# Substitutions in a minibinder against a Pseudomonas DUF6957 domain-containing protein

Target sequence: MHLLHIAEAIALDGQPLPGASEAEGELIKTRVAETGKAYCAAVAWVIVDVLDVDAEPLAALGSLPIVLFSHSVLLHSTGDYENNERIKTGYATSYEGRGIFETSDTIFVLVGQGFRKSVSIKLLNQVPSRSWAP

Starting binder sequence: SEEEFLRRLRRVYRNPRLQRRFDREQEQLRRAMRQFIDDYRAGRLDLSEEEVEAILEVMNEAQDDLARTFVRLVQ

In silico complex, binder last:
């Protein structure tokens, strides 16, 4: 049952984490000035540690073996994502376990409670990058 | 602009009833999904694949409803 495995991968479960504080959200101005990246908010989010992937080649490319599922992306700075869109990101270029998650092109402010869990690379690859459903 | 983005997000941060509502509804969705998956894998539910899909769609709609409270505040 592929749909059940996908539902398990995207589910809001795992280790509960708080989202960005108001102060952490305010850092967006500095981070955008430093990087020029797009930005948005992620609601109902899951930080995913990707299993069975070699972290050293990713680190050589400036990436971590961590992705973000967001069940609702809001307020994308250039409109690349529609409000309330479900997304799976590429690998993080910065994530320190706090309320800001950053990829090569986008900074995500993590809003509200979310989760952190592990998902195998094989299962992760079955989830489309956008507009997924179980 | 970054200032407008932050202005909209501050409405969420300065609404503790919304935050408590979000946390409670998210916990309810988590419990429901976990219970459903456990029951199905244990064979406690006599469901077709179509019925499993329908139940997952309902839970997905509930997740969308949860997100709408944030959308209304940041519009």
């Amino acid at each position: 049952m592929h749909l059940l495995h996908i539902a398990e991968a995207i589910a809001l479960d795992g280790q509960p984490l708080p989202g960005a504080s108001e102060a952490e959200g305010e850092l967006i101005k500095t981070r955008v000035a430093e990087t020029g990246k797009a930005y948005c908010a992620a609601v109902a989010w899951v930080i995913v540690d990707v299993l069975d992937v070699d972290a050293e080649p990713l680190a050589a490319l400036g990436s971590l073996p961590i992705v973000l599922f967001s069940h609702s992306v809001l307020l994308h700075s250039t409109g690349d994502y529609e409000n309330n869109e479900r997304i799976k990101t590429g690998y993080a270029t910065s994530y320190e376990g706090r309320g800001i998650f950053e990829t090569s092109d986008t900074i995500f402010v993590l809003v509200g409670q979310g989760f952190r869990k592990s998902v195998s690379i094989k299962l992760l690859n079955q989830v489309p990058s956008r507009s997924w459903a179980p | 602009s970054e200032e407008e983005f932050l202005r909209r997000l501050r409405r969420v941060y300065r609404n503790p009833r919304l935050q408590r509502r979000f946390d409670r509804e998210q916990e309810q969705l988590r419990r429901a999904m976990r219970q459903f998956i456990d029951d199905y894998r244990a064979g406690r539910l006599d469901l077709s694949e179509e019925e499993v899909e329908a139940i997952l769609e309902v839970m997905n709609e509930a997740q969308d409803d949860l997100a709408r409270t944030f959308v209304r505040l940041v519009q």

The binder has 75 residues in three helices. Helix 1 lies against the target helix bearing Glu22, Glu26 and Lys29, and against strand residues Tyr39, Leu75 and Val109. Helices 2 and 3 meet the target's N-terminal region and the surface around its Val43, Arg86 and Phe115.

All structures and outcomes here are computed by a structural model, and remain plausible predictions untested by measurement. Each step modifies the running best, initially the starting design, and its substitutions carry forward only where stated.

## Step 1: Arg8Leu, Glu49Lys, Asn60Glu

Binder Arg8 in helix 1 touches target Leu75, while Glu49 and Asn60 in helix 3 touch target Met1 and Pro134, respectively. Predicted binding is essentially unchanged. Leu8 keeps its partner, Lys49 only grazes Met1, and Glu60 shifts to target Ile10, suggesting tolerant positions.

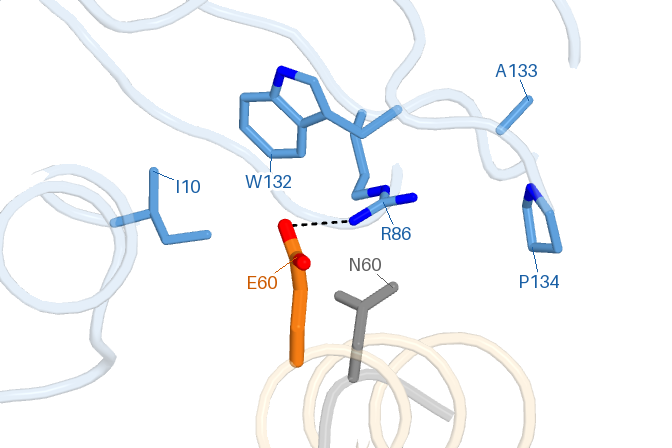
Asn60Glu, with the old side chain gray, the new one orange, and target residues including Ile10, Arg86 and Pro134 blue. Throughout, dashed lines are the polar contacts of just the one model drawn; some don't hold up in repeat predictions, and the text doesn't count them.

## Step 2: Glu2Asp, Tyr13Val, Glu53Arg

Binder Glu2 touches target Lys29, Val32 and Tyr39, and Glu53 meets target Leu3. Tyr13, in helix 1, covers target Ala20 to Glu22 and hydrogen-bonds to the backbone there. Predicted affinity is much lower. Asp2 retains only Tyr39 and Val13 only Glu22, while Arg53 stays on Leu3. The two shorter side chains probably leave too much surface uncovered.

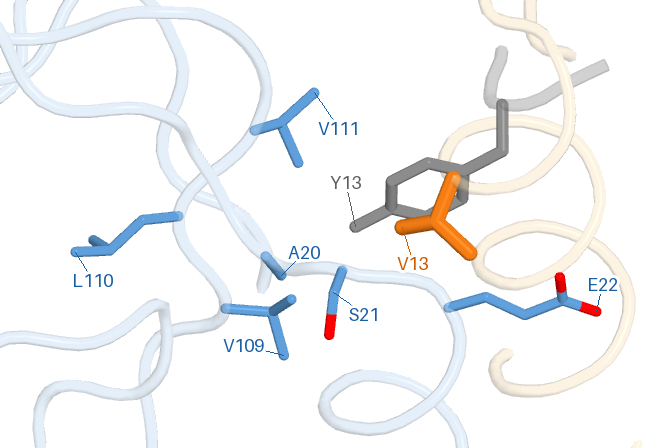
Tyr13Val beside target Ala20, Ser21 and Glu22.

## Step 3: Phe5Leu, Arg10Asn

In helix 1, Phe5 sits among target Ile28, Tyr39, Cys40, Ala41, Leu75 and Val109, and Arg10 forms a salt bridge with target Glu26. The modelled interface is about as good as before. Leu5 keeps Ile28, Tyr39 and Leu75, while Asn10 loses the bridge. A smaller hydrophobic residue apparently suffices in this pocket.

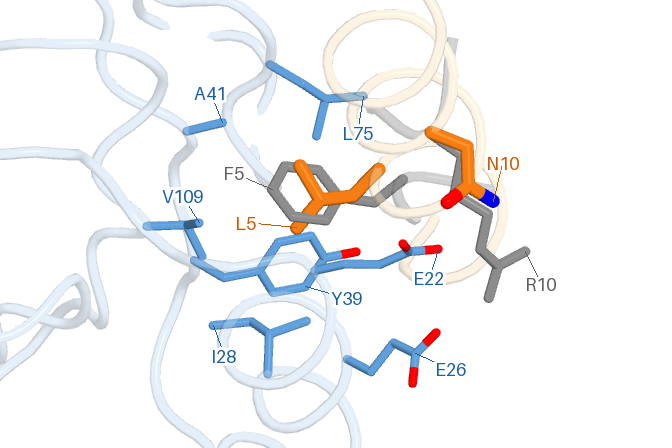
Phe5Leu and Arg10Asn with target Glu22, Glu26, Ile28, Tyr39 and Leu75.

## Step 4: Tyr13Phe, Glu27Met

Binder Tyr13 hydrogen-bonds to the backbone of target Ala20, whereas Glu27 in helix 2 has no lasting partner. Predicted binding is much stronger, and this becomes the running best. Phe13 gives up the bond but keeps its packing and adds target Gly25. Met27 settles against target Phe115, and binder Leu9 gains target Ala41 and Leu75. Extra nonpolar burial is the likely reason, though neither substitution is tested alone.

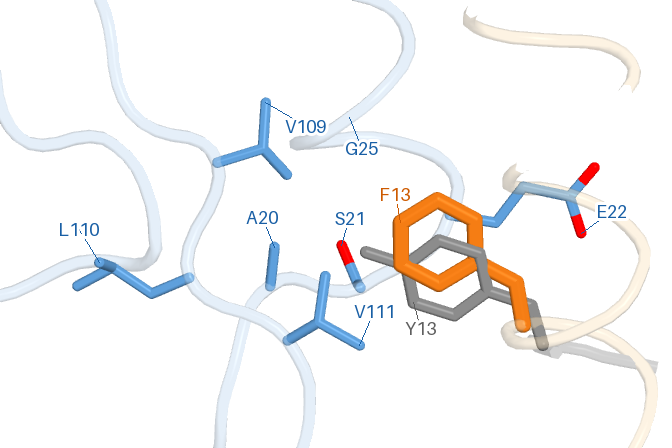
Tyr13Phe with target Ala20, Ser21, Glu22 and Gly25.

## Step 5: Phe5Tyr, Arg41His

Binder Phe5 occupies the pocket around target Tyr39, and Arg41 in helix 2 pairs with target Glu8. These substitutions are expected to reduce affinity. Tyr5 trades target Leu75 for Ala41, and His41 scarcely reaches Glu8. Either a hydroxyl in nonpolar surroundings or the missing salt bridge could be responsible.

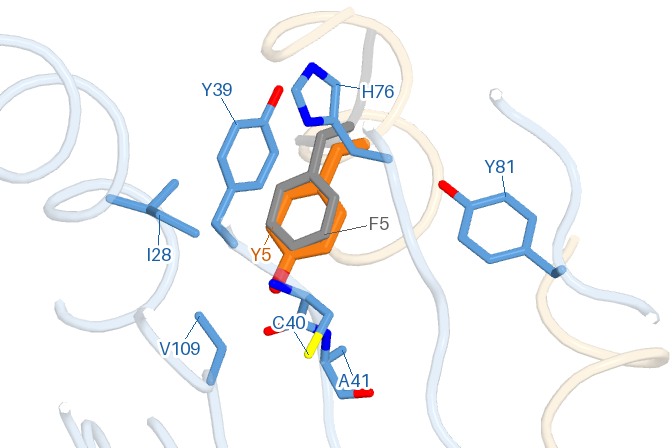
Phe5Tyr among target Ile28, Tyr39, Cys40, Ala41 and Val109.

## Step 6: Asp23Glu, Glu57Phe

Asp23 in helix 2 hydrogen-bonds to the backbone of target Gln113, and Glu57 in helix 3 bridges to target Arg86. Predicted affinity holds steady. Glu23 touches Gln113 without the bond, and Phe57 rests on target Leu3. New packing may offset the polar losses, or those interactions may matter little.

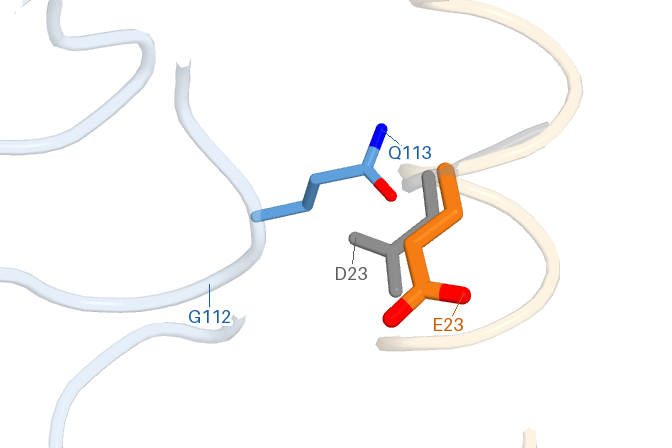
Asp23Glu next to target Gly112 and Gln113.

## Step 7: Phe5Tyr, Phe22Met, Arg41Tyr

Binder Phe5 fills its pocket, Arg41 pairs with target Glu8, and Phe22 in helix 2 covers target Val43, Ala44 and Gly112. The modelled interface deteriorates. Tyr5 loses target Val109, Met22 merely brushes Val43, and Tyr41 meets target Leu4 and hydrogen-bonds to Glu8. Thinner packing may contribute, but the effects of adding Tyr5 and removing Arg41 again cannot be separated.

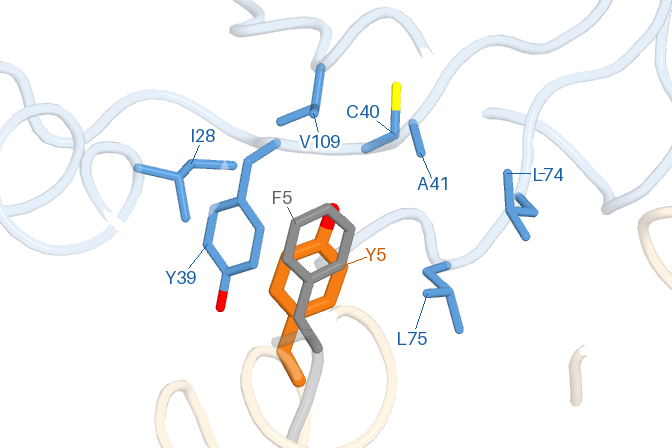
Phe5Tyr with target Ile28, Tyr39, Cys40 and Leu75.

## Step 8: Arg30Pro, Tyr40Leu, Glu57Pro

Arg30 in helix 2 hydrogen-bonds to the target backbone at Ala11 and Asp13. Binder Tyr40 touches target Met1, and Glu57 pairs with target Arg86. Predicted binding is far weaker. Pro30 touches target Leu12 and Phe115 without hydrogen bonds, Leu40 moves to target Leu4, and Pro57 loses the salt bridge. Prolines, lacking a backbone amide hydrogen, probably also disturb both helices.

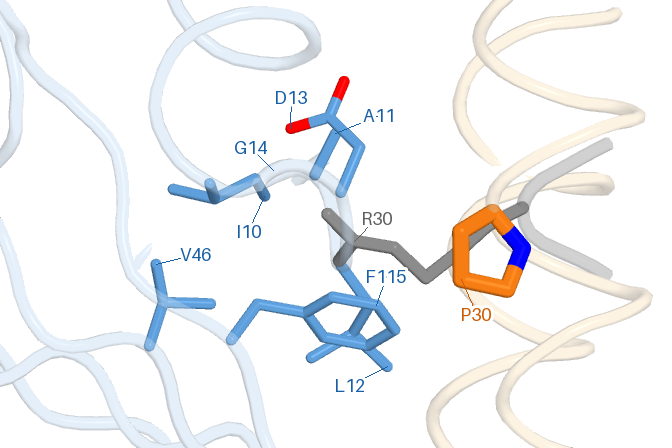
Arg30Pro beside target Ala11, Leu12, Asp13 and Phe115.

## Step 9: Ser1Thr, Arg10Lys, Leu56Lys

The backbone of binder Ser1 bonds to target Tyr39, Arg10 bridges target Glu22 and Glu26, and Leu56 in helix 3 lies against target Leu3 and Leu4. Predicted affinity is lower. Thr1 keeps the bond, Lys10 bridges only Glu26, and Lys56 meets target Leu3 and Ala7. Since step 3 tolerates losing Arg10, placing a charge on this nonpolar patch seems the likelier cost.

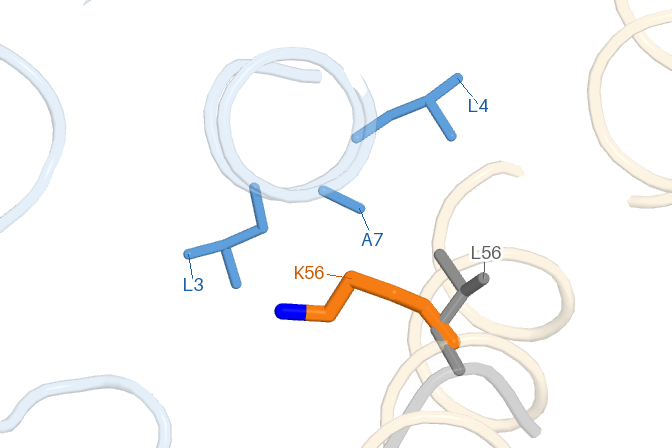
Leu56Lys facing target Leu3, Leu4 and Ala7.

## Step 10: Leu6Gln, Arg34Val, Glu49Arg

Leu6 in helix 1 nestles against target Glu26, Ile28 and Lys29. Arg34 in helix 2 touches target Leu12 and pairs with Asp13, while binder Glu49 meets target Met1. The modelled interface deteriorates sharply. Gln6 keeps only Ile28, Val34 hardly reaches Asp13, and Arg49 stays on Met1. Lost hydrophobic packing and the broken salt bridge are both plausible causes.

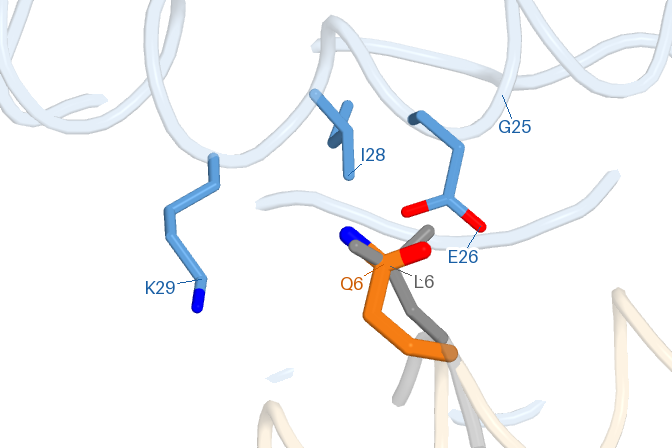
Leu6Gln with target Gly25, Glu26, Ile28 and Lys29.

## Step 11: Glu2Pro, Glu53Asp

Binder Glu2 bonds through its backbone to target Tyr39, and Glu53 touches target Met1 and bonds to the backbone of Leu3. Little change in affinity is expected. Both bonds disappear, but Pro2 still covers target Lys29, Val32 and Tyr39, and Asp53 still touches Leu3. Proline probably fits because the first turn of a helix needs no backbone donor.

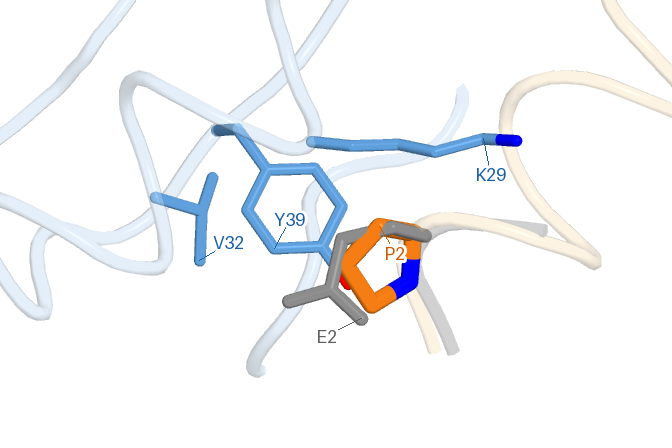
Glu2Pro against target Lys29, Val32 and Tyr39.

## Step 12: Gln26Trp, Arg30Val

Both original residues project from helix 2 onto target Phe115 and bond to the target backbone, Gln26 at Gln113 and Arg30 at Ala11 and Asp13. Predicted affinity is far lower. Trp26 lies against target Val43, Ala44, His71 and Ser72, and Val30 against target Leu12 and His71. The changed partners suggest a displaced helix whose packing cannot replace the hydrogen bonds.

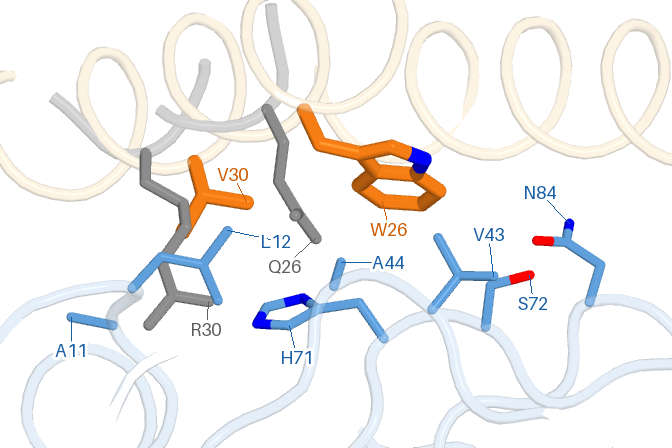
Gln26Trp and Arg30Val near target Leu12, Val43, Ala44, His71 and Ser72, with the old binder overlaid on the new pose.

## Step 13: Phe13Tyr, Ile37Val

Binder Phe13 covers target Ala20 to Glu22 and Gly25, and Ile37 in helix 2 touches target Leu4 and Leu12. Predicted binding stays about level. Tyr13 bonds to the target backbone at Ala20 and Ser21, and Val37 keeps both partners. Either ring seems adequate, which points indirectly to Met27 as the source of the gain in step 4.

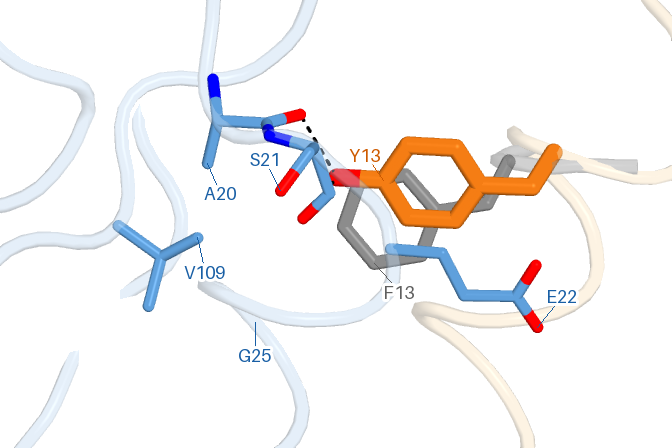
Phe13Tyr alongside target Ala20, Ser21, Glu22 and Gly25.

## Step 14: Leu6Thr, Arg30Leu

Binder Leu6 contacts target Glu26, Ile28 and Lys29, while Arg30 bonds to the target loop at Ala11 and Asp13. The pair is expected to reduce affinity greatly. Thr6 reaches only Lys29, and Leu30 touches target Asp13 and Phe115 without bonding. Leucine suits a helix, so any cost at position 30 probably reflects arginine's missing donors, compounded here by poorer packing at position 6.

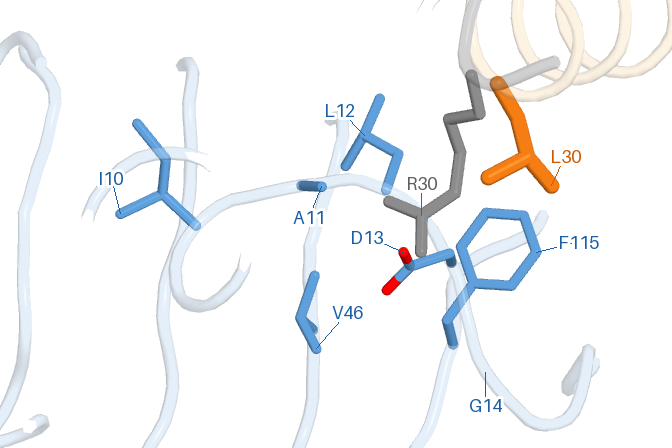
Arg30Leu near target Ala11, Leu12, Asp13 and Phe115.

## Step 15: Glu49Tyr, Ala67His

In helix 3, Glu49 touches target Met1 and Ala67 touches target Val43. Predicted binding becomes much weaker. Tyr49 adds a bond to the Met1 backbone, and His67 meets target Ala44 and His71, while helix 1 loses some contacts. The new contacts do not explain the drop, although histidine may crowd a space suited to alanine.

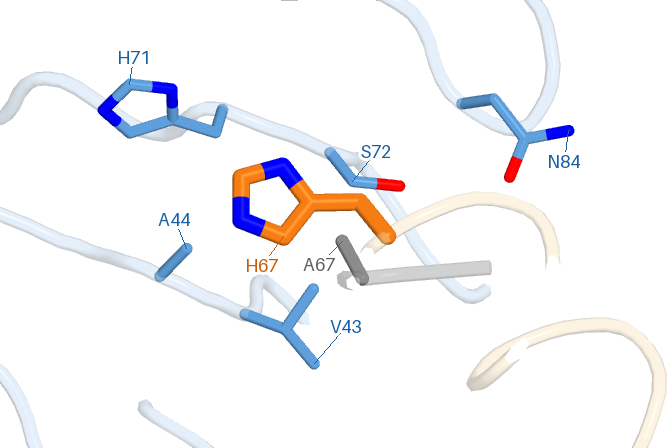
Ala67His among target Val43, Ala44 and His71.

## Step 16: Leu6Glu, Arg14Glu, Gln63Phe

Binder Leu6 lies against target Glu26, Ile28 and Lys29, Arg14 pairs with target Glu22, and Gln63 in helix 3 hydrogen-bonds to target His71. The modelled interface deteriorates severely. Glu6 keeps only Lys29, Glu14 has no stable partner, and Phe63 touches His71 without bonding. Both new carboxylates on helix 1 face an acidic stretch of target, so repulsion probably adds to these losses.

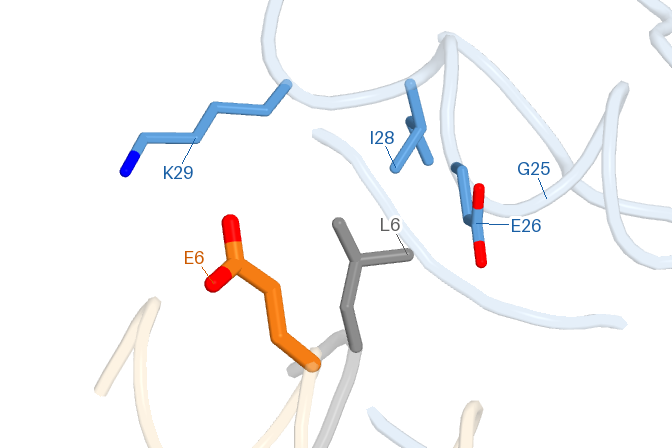
Leu6Glu facing target Glu26, Ile28 and Lys29.

## Step 17: Leu6Asp, Gln26Leu

Binder Leu6 rests on the same target helix, and Gln26 touches target Phe115 and bonds to the Gln113 backbone. A much lower affinity is predicted. Asp6 forms a salt bridge with target Lys29 but leaves Glu26 and Ile28, and Leu26 touches only target Ala44. The new ion pair apparently cannot make up for the lost packing and hydrogen bond.

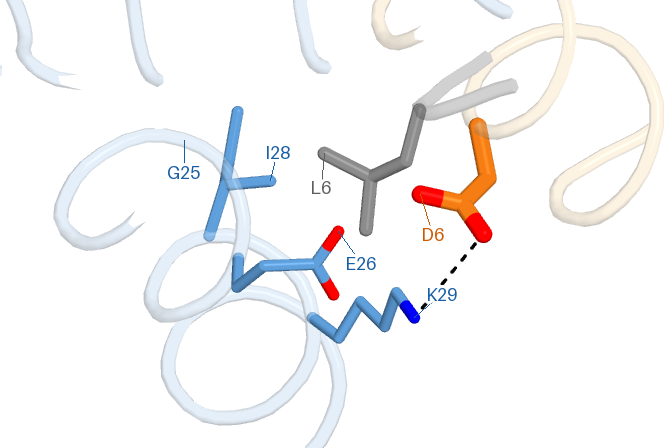
Leu6Asp beside target Glu26, Ile28 and Lys29.

## Step 18: Glu2Met, Leu6Met, Asn60Leu

Binder Glu2 and Leu6 both touch target Lys29 and its neighbours, while Asn60 only skims target Leu3, His71 and Arg86. Together the substitutions are expected to enhance affinity, and all three enter the running best. Met2 preserves the glutamate's contacts, Met6 keeps target Glu26 and Lys29, and Leu60 settles on target Leu3 and Ala7. That added nonpolar packing is a plausible explanation, but no single substitution can be credited.

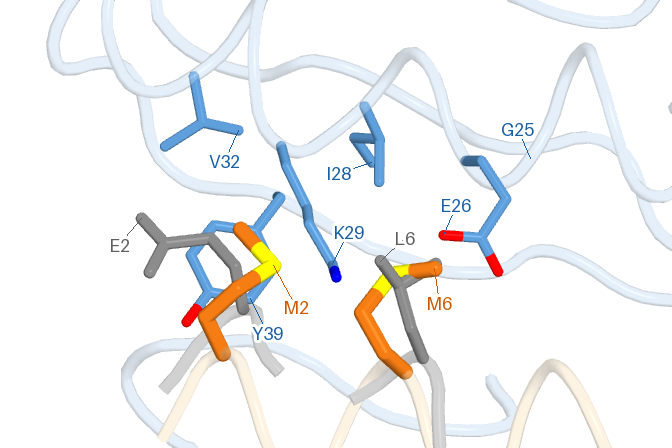
Glu2Met and Leu6Met with target Glu26, Lys29, Val32 and Tyr39.

## Step 19: Met2Lys, Arg8Ile, Gln63Tyr

Binder Met2 covers target Lys29, Val32 and Tyr39, Arg8 grazes target Leu74 and Leu75, and Gln63 now bonds to the backbone of target Ala11. Predicted binding is weaker. Lys2 loses Lys29, Ile8 rests on Leu75, and Tyr63 keeps its packing without the bond. Repulsion between the lysines or the missing hydrogen bond may account for the decline.

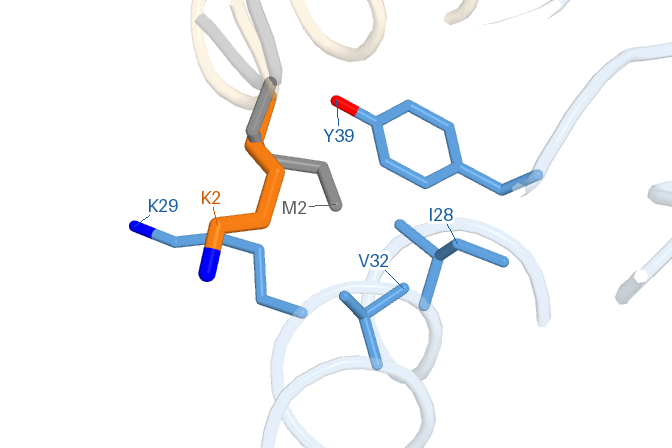
Met2Lys near target Lys29, Val32 and Tyr39.

## The final design

The overall best comes from step 18 and carries Glu2Met, Leu6Met, Tyr13Phe, Glu27Met and Asn60Leu. Its predicted binding is much stronger than that of the starting design, and its interface is modelled with confidence.

Final binder sequence: SMEEFMRRLRRVFRNPRLQRRFDREQMQLRRAMRQFIDDYRAGRLDLSEEEVEAILEVMLEAQDDLARTFVRLVQ

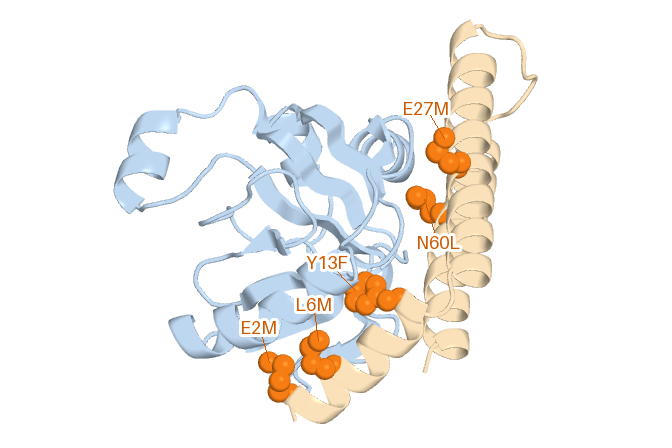
The final complex, with the target pale blue, the binder pale orange, and side chains that differ from the start as orange spheres.

## What this target wants from a binder

Because substitutions come in groups, these preferences are inferences. On helix 1, the predictions favor leucine or methionine at position 6, phenylalanine or leucine at 5, and an aromatic ring at 13. Every variant with a polar or acidic residue at 6 has much weaker predicted binding. Lysine at 2 and glutamate at 14, each facing a like charge on the target, also appear best avoided.

On helix 2, the predictions favor methionine at 27 against target Phe115, together with Gln26 and Arg30 as hydrogen-bond partners for the target backbone. Every nonpolar replacement of those two accompanies a large predicted loss. Keeping binder Phe22, Arg34 and Arg41 is prudent, on less clear evidence.

On helix 3, they favor leucines at 56 and 60 against the target's nonpolar N-terminal helix, a hydrogen-bonding glutamine at 63, and a small residue at 67. Binder positions 8, 49 and 53 appear more forgiving. Proline seems acceptable at the start of helix 1, but is disfavored inside the other helices.